The target was an HPt domain-containing protein from Kiritimatiellales.

Target sequence: MSDGGNPREWIAEYIPDLEQRMNAFAVEAMEMDEELKEAFCSELALQSGELEAGLRDNDHERIRRAAHSIKGMGGTIGLPEISVLAEEIGSCVKEGREERCAELARAFIQWSRNYTGQGS

Starting antibody Fv, numbered sequentially along each chain: VH: EVQLVESGGGLVQPGGSLRLSCAASGFTVRSSVIHWVRQAPGKGLEWVARIFPAINYTRYADSVKGRFTISADTSKNTAYLQMNSLRAEDTAVYYCARGSDTKNSGKPPRAYWGQGTLVTVSS VL: DIQMTQSPSSLSASVGDRVTITCRASQDIYSDGSDKLAWYQQKPGKAPKLLIYWASRLGSGVPSRFSGSGSGTDFTLTISSLQPEDFATYYCQQSVRVPLTFGQGTKVEIK

Co-folded model of the target and the binder:
């Protein structure tokens, strides 16, 4: 399961065609000053919380919105694999694959806690 | 090919309003930091505002706070600068620019700037 | 706010000369492993072009006669052998903290 290590490695275990799908999110990572990094981490933590609440409440629209937001963020920090993961979460919600959606979302939530420094 | 094209400049009276557009191609505005930078005639460069649409982040220079609003329409891949309560000292060429990349590519960064649009605030 | 002060405001030099331009930040602009100082070249009627980032790294397609040095608050742009196409105004810029700020510019004229 995810443990805060290299996200590409563990995401590839869930998504075998990860490398191919990453091309859609291969954007130039933007230079971020400390204020931008802090704002980005705060937004990532917010969306991770939205995913968690959506899972807890079985709120598919909340999960879908959070996944859409996360999908737009990964490439910016040089982690297009996170955008692929969020895309898969959104697809799983749309297709009614609830067990896989929960598995991927929990793995993302655990990773995001370590990335933002808010894990316990 | 990365390209930024500004439009919407022109002549306006003090107290008036204009909206500038920054149409982008070759990259996604949502996932980028977009800046507006201005240059008064014969003067240096002054940063005006920046937006990072993916996280709803905006910041402004003190000289324009409360009068200017930076925004983006990600479906049109375009950033905007709404300028209200214009003053003579706002007369400048306005550039939009994308911030430099750093780590993802391993390549030397490029800064991408539009060619600018002139705003003249005069009675 | 971080003020950026360039010196000189203008200079004239001959083709082949070594030219130096200095930039002083009012505060340390080091962050996250590098000094967040850029140098831009601007020719009349054109947008600025990135020459140097992180104080000393060349931007894409920039000739090796351009170099940057310095750290903390004191920085230098050097043109090792001035060419006719280097007639321009040069700006330093810090990107460590909003508001992002530029130096006042240095105009380089070829004799």

The structures were predicted, and every statement about binding rests on computed assessments of their interfaces, not on measurement.

The first candidate made VH N56->R and T58->K in CDR-H2, where neither residue had steady target contact. What the pair did, basically, was boost predicted binding, and it was kept. VH R56 formed a salt bridge with target E43, and VL K36 gained one with target E31. VH K58 made no steady contact, so the arginine was the likelier contributor.

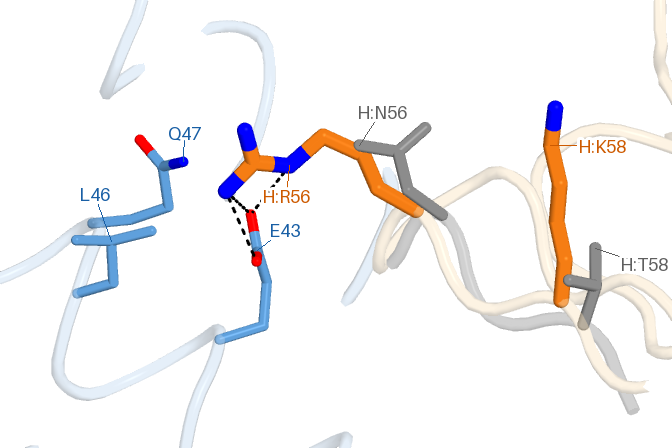
VH N56->R and T58->K near target E43, L46 and Q47, with old side chains gray, new ones orange and target residues blue. The close-ups each come from a single predicted structure, whose polar contacts are dashed; the discussion ignores those that don't recur across predictions.

Next came VH D101->Q and T102->V in CDR-H3. The aspartate lay against the like-charged target E28, while the threonine touched target E31 and shared a backbone hydrogen bond with A29. All told, this variant was predicted to bind more strongly, and it became the best design so far. VH Q101 packed against target M30, and VH V102 kept the backbone bond while adding packing on target A29. Relief of charge repulsion plausibly helped outweigh lost salt bridges to target E28 and E31.

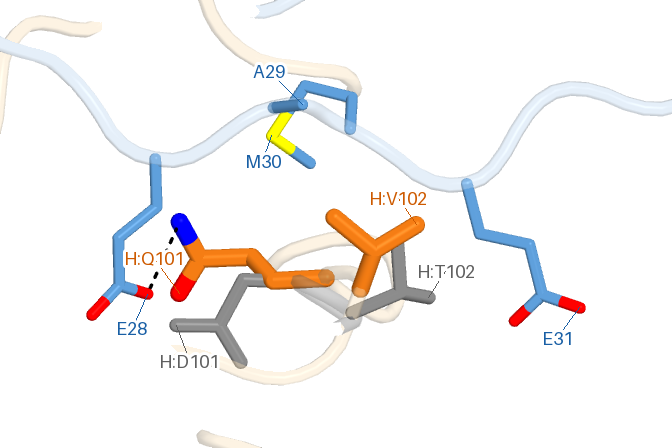
VH D101->Q and T102->V beside target E28, A29, M30 and E31.

Another candidate combined VH F52->Y, Y57->H and R59->N. The phenylalanine rested on target M32 and T76, the tyrosine hydrogen-bonded to E35 and covered L36 and A39, and the arginine paired with E35. In the model, it engaged the target far less strongly than the best design so far. VH Y52 gained a hydrogen bond to target T76, but VH H57 and N59 largely let go of target E35, a likely cost.

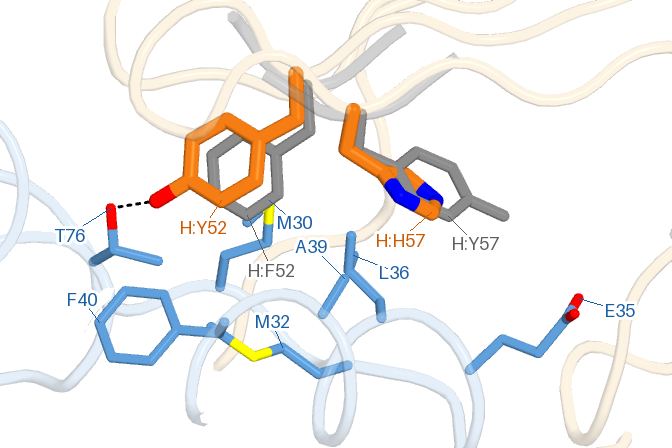
VH F52->Y and Y57->H with target M30, M32, E35, L36, A39, F40 and T76.

VH S31->Y, Y57->Q and V102->I replaced a serine that grazed target M30, G72 and T76, the tyrosine bonded to E35, and the valine against A29 and E31. The verdict was reduced predicted binding. VH Y31 reached target G72, but VH Q57 lost target E35 and VH I102 kept only its backbone bond. The VH R56 salt bridge also disappeared, leaving several possible causes.

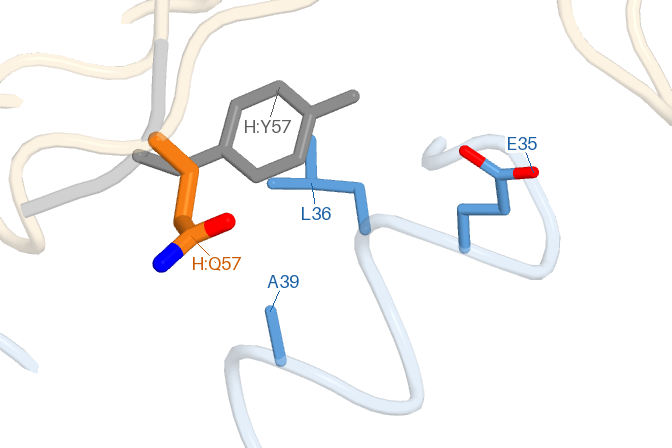
VH Y57->Q beside target E35, L36 and A39.

VH R50->K was paired with VL S31->F. The arginine bridged to target D33 and leaned on L36, whereas the serine only brushed E34. With these changes, the modelled binder held the target much less firmly. VH K50 kept the salt bridge but lost target L36, and VL F31 lay against target D33, E34 and K37. Lysine may pack less well than arginine, or the greasy ring may have suited that charged patch poorly.

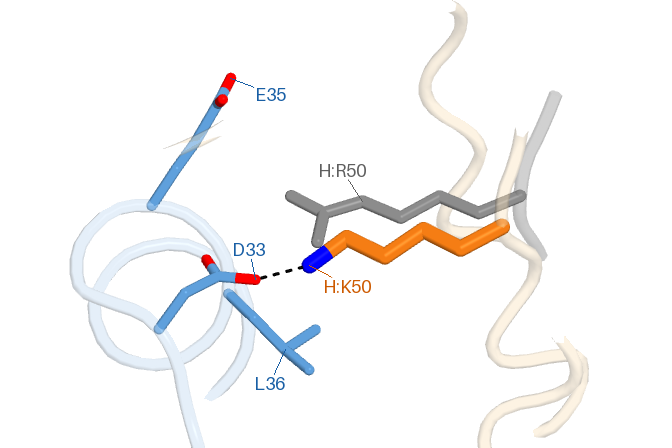
VH R50->K near target D33, E35 and L36.

The next changes were VH Y57->V, VH S100->H and VL W54->N. The tyrosine spanned target E35, L36 and A39, while the serine backbone and the tryptophan both hydrogen-bonded to E31. Predicted binding deteriorated. VH H100 added contact with target E31, but VH V57 touched only target A39, VL N54 had no steady partner, and VH R56 lost its salt bridge. The small replacements probably could not cover the surface the aromatics had.

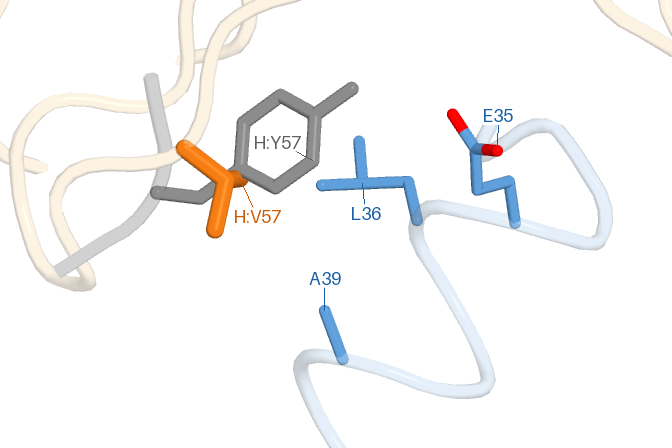
VH Y57->V beside target E35, L36 and A39.

VH F52->Q, A54->N and Q101->A altered the ring on target M32 and T76, an alanine just reaching E43, G72 and M73, and the glutamine on M30. Their effect was to cut predicted binding sharply. VH N54 hydrogen-bonded to the target G72 backbone, but VH Q52 shifted to target F40 and VH A101 left target M30. Poorer packing on the methionines was one plausible explanation.

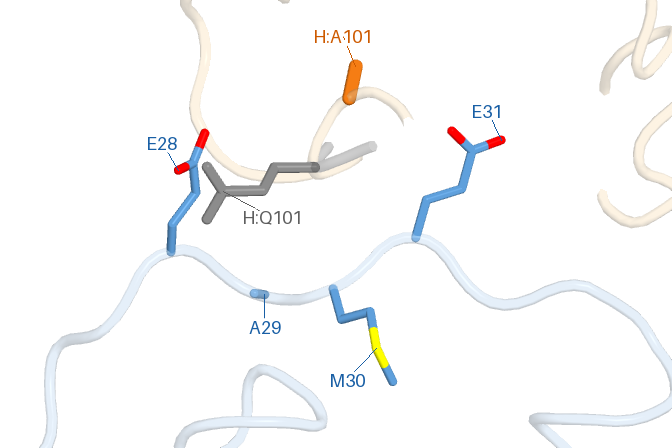
VH Q101->A with target E28, A29, M30 and E31.

VH R30->T, F52->Y and S100->G followed, at residues that respectively skimmed target G72, packed on M32 and T76, and bonded to the E31 backbone. Overall, the variant was expected to bind more weakly. VH T30 had no steady contact, and VH G100 lost the backbone bond, perhaps through added flexibility. VH Y52 again hydrogen-bonded to target T76 while leaving M32.

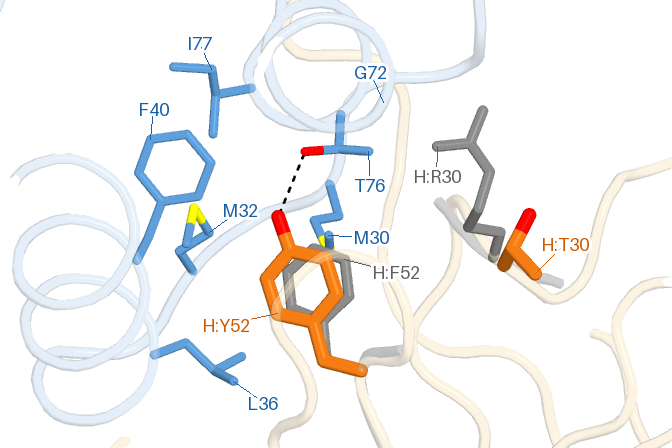
VH F52->Y and R30->T with target M30, M32, L36, F40, G72, T76 and I77.

VH S31->T and F52->I changed the serine at the edge of target M30, G72 and T76 and the ring against M32 and T76. This candidate was computed to engage the target far less strongly than the best design so far. VH T31 touched as lightly as serine had, while VH I52 moved onto target M30, L36 and F40. That suggested the site needed phenylalanine's flat shape as well as its hydrophobicity.

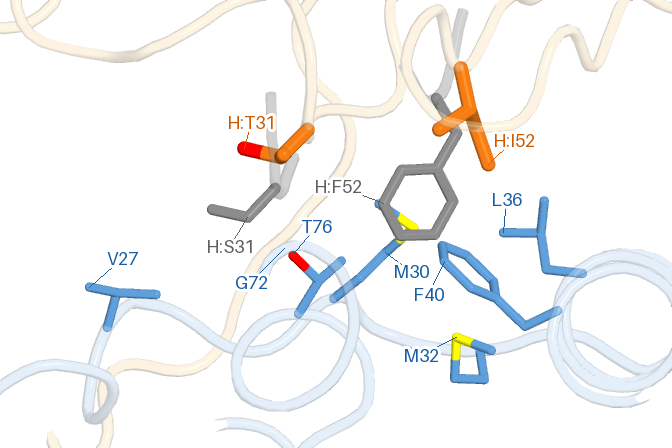
VH F52->I and S31->T with target V27, M30, M32, L36, F40, G72 and T76.

VH F52->Y was then combined with VL W54->F, exchanging the aromatic on target M32 and T76 and the one hydrogen-bonded to E31. The prediction was greatly reduced binding. VL F54 still packed on target E31 but lacked a hydrogen-bond donor. VH Y52 kept its neighbours and added more, so contacts did not show a fault there, although burying a hydroxyl can be costly.

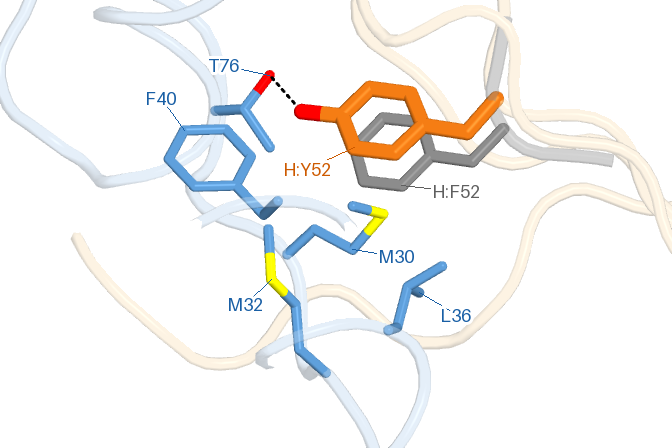
VH F52->Y among target M30, M32, L36, F40 and T76.

Another candidate carried VH Y57->D, VL S31->R and VL V98->N. The tyrosine bonded to target E35, while the serine and valine had only glancing contact with E34 and E35 respectively. With these, the binder was predicted to hold the target less firmly. VL R31 packed on target E34, and VL N98 hydrogen-bonded to target D33 and E35. However, VH D57 lost target E35, and the VH R56 and R59 salt bridges vanished, possibly because the new acid unsettled the loop.

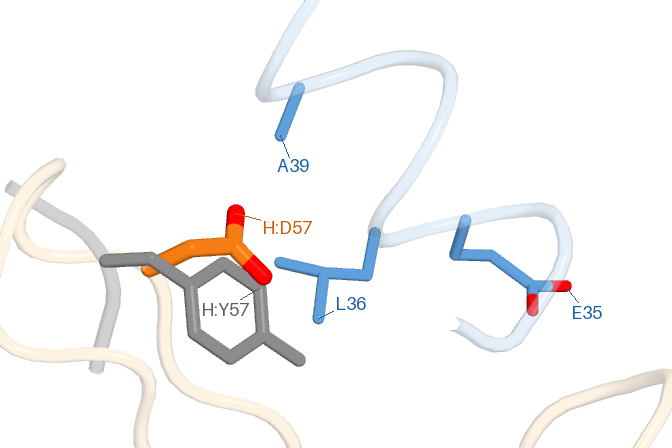
VH Y57->D beside target E35, L36 and A39.

VH R30->L and VL V98->D replaced residues lightly touching target G72 and E35 respectively. Modelled binding deteriorated severely. VH L30 remained peripheral, but VL D98 sat close to target D33 and E35, and VH Y57 lost its hydrogen bond. Repulsion within this acidic patch was the likeliest cause.

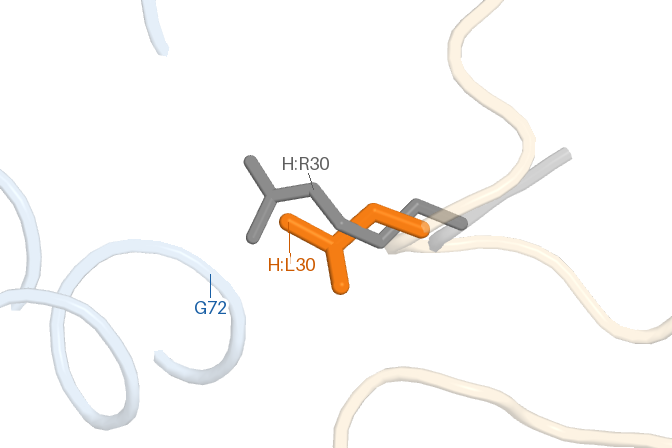
VH R30->L near target G72.

VH S31->Q and S32->T changed CDR-H1 serines that both grazed target M30, the former also G72 and T76. They left predicted binding essentially as it was and were not kept. VH Q31 packed on target V27 and T76, and VH T32 on target M30, but the extra contact brought no evident benefit.

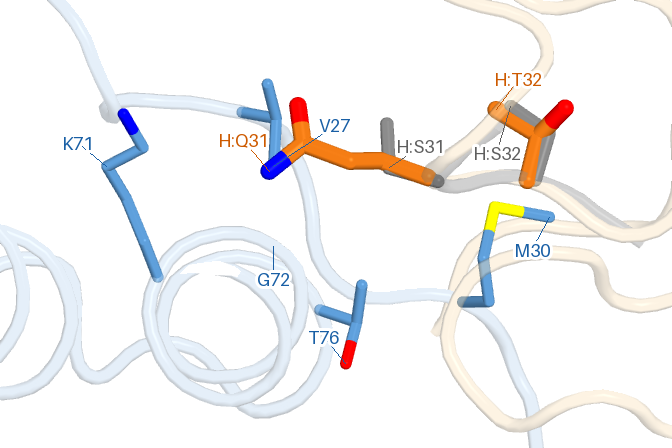
VH S31->Q and S32->T with target V27, M30, K71, G72 and T76.

VH N104->A accompanied VL D32->V. The asparagine had no steady contact, while the aspartate paired with target K37 despite lying near E34. On balance, this variant was predicted to bind more weakly. VH A104 stayed out of contact, and VL V32 scarcely reached either target residue. The salt bridge had probably been worth more than the neighbouring repulsion cost.

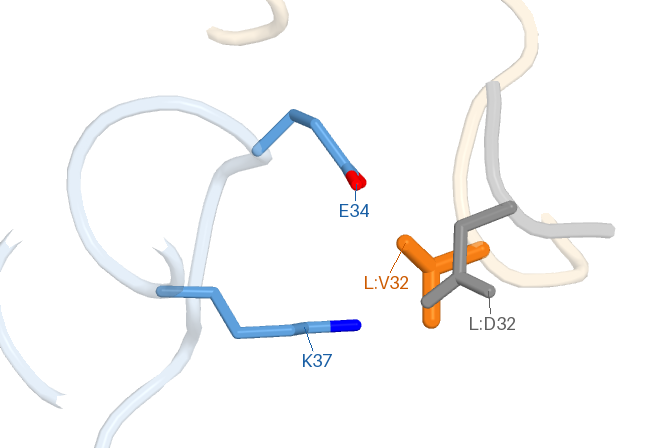
VL D32->V beside target E34 and K37.

VH A54->L, VH S100->R and VL V96->R came next. The alanine skirted target E43, G72 and M73, the serine backbone bonded to E31, and the valine brushed D33. The modelled variant engaged the target about as strongly as the best design so far, which stayed in place. VH L54 packed on target G72 and M73, and the arginines bridged to target E31 and E34. Lost packing by VH F52 on target M32 and VH Q101 on target M30 may have offset these gains.

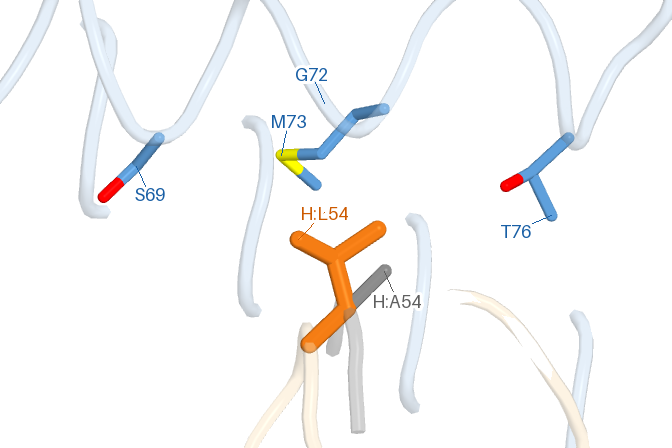
VH A54->L with target S69, G72, M73 and T76.

VH S31->K, V33->L and A54->V enlarged residues with only faint contacts: the serine with target M30, G72 and T76, the valine with M30 and L36, and the alanine with E43, G72 and M73. The verdict was improved predicted binding, and the changes were kept. VH K31 formed a salt bridge with target E28, VH L33 packed on target M30 and L36, and VH V54 on target G72 and M73. VH S100 lost its backbone bond, but closer packing and complementary charge together probably more than compensated.

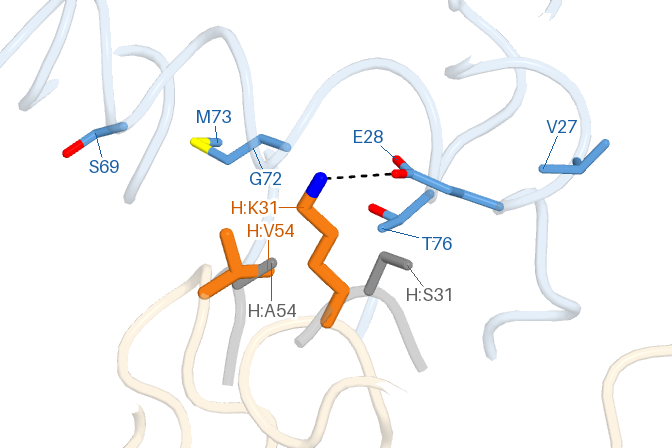
VH S31->K and A54->V with target V27, E28, S69, G72, M73 and T76.

That candidate was the best overall, with a confidently modelled interface and far better predicted binding than the start. It carried VH S31->K, V33->L, A54->V, N56->R, T58->K, D101->Q and T102->V.

Final sequence: VH: EVQLVESGGGLVQPGGSLRLSCAASGFTVRKSLIHWVRQAPGKGLEWVARIFPVIRYKRYADSVKGRFTISADTSKNTAYLQMNSLRAEDTAVYYCARGSQVKNSGKPPRAYWGQGTLVTVSS VL: DIQMTQSPSSLSASVGDRVTITCRASQDIYSDGSDKLAWYQQKPGKAPKLLIYWASRLGSGVPSRFSGSGSGTDFTLTISSLQPEDFATYYCQQSVRVPLTFGQGTKVEIK

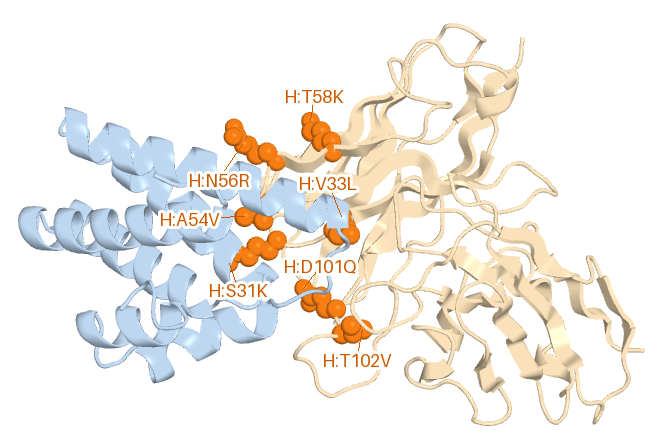
The whole final complex, with the target pale blue, the binder pale orange and side chains that differ from the start as orange spheres.

The predictions favored a hydrophobic centre ringed by complementary charges, though changes were always tested in groups, so individual preferences remain inferences. At the centre, VH L33, F52, V54 and I55 covered target M30, M32, L36, A39, F40, G72, M73 and T76. Around it, VH K31 met target E28, VH R50 and R59 met target D33 and E35, VH R56 met target E43, and VL K36 met target E31. VH Y57 and VL W54 supplied aromatic packing with hydrogen bonds to target E35 and E31, while VL D32 served target K37.

Every candidate that replaced VH F52, VH Y57 or VL W54 fared worse, even with another aromatic. The predictions therefore favored keeping those residues, VH R50 and VL D32, using neutral side chains at VH 101 and 102, and avoiding acids facing target E28, D33 or E35.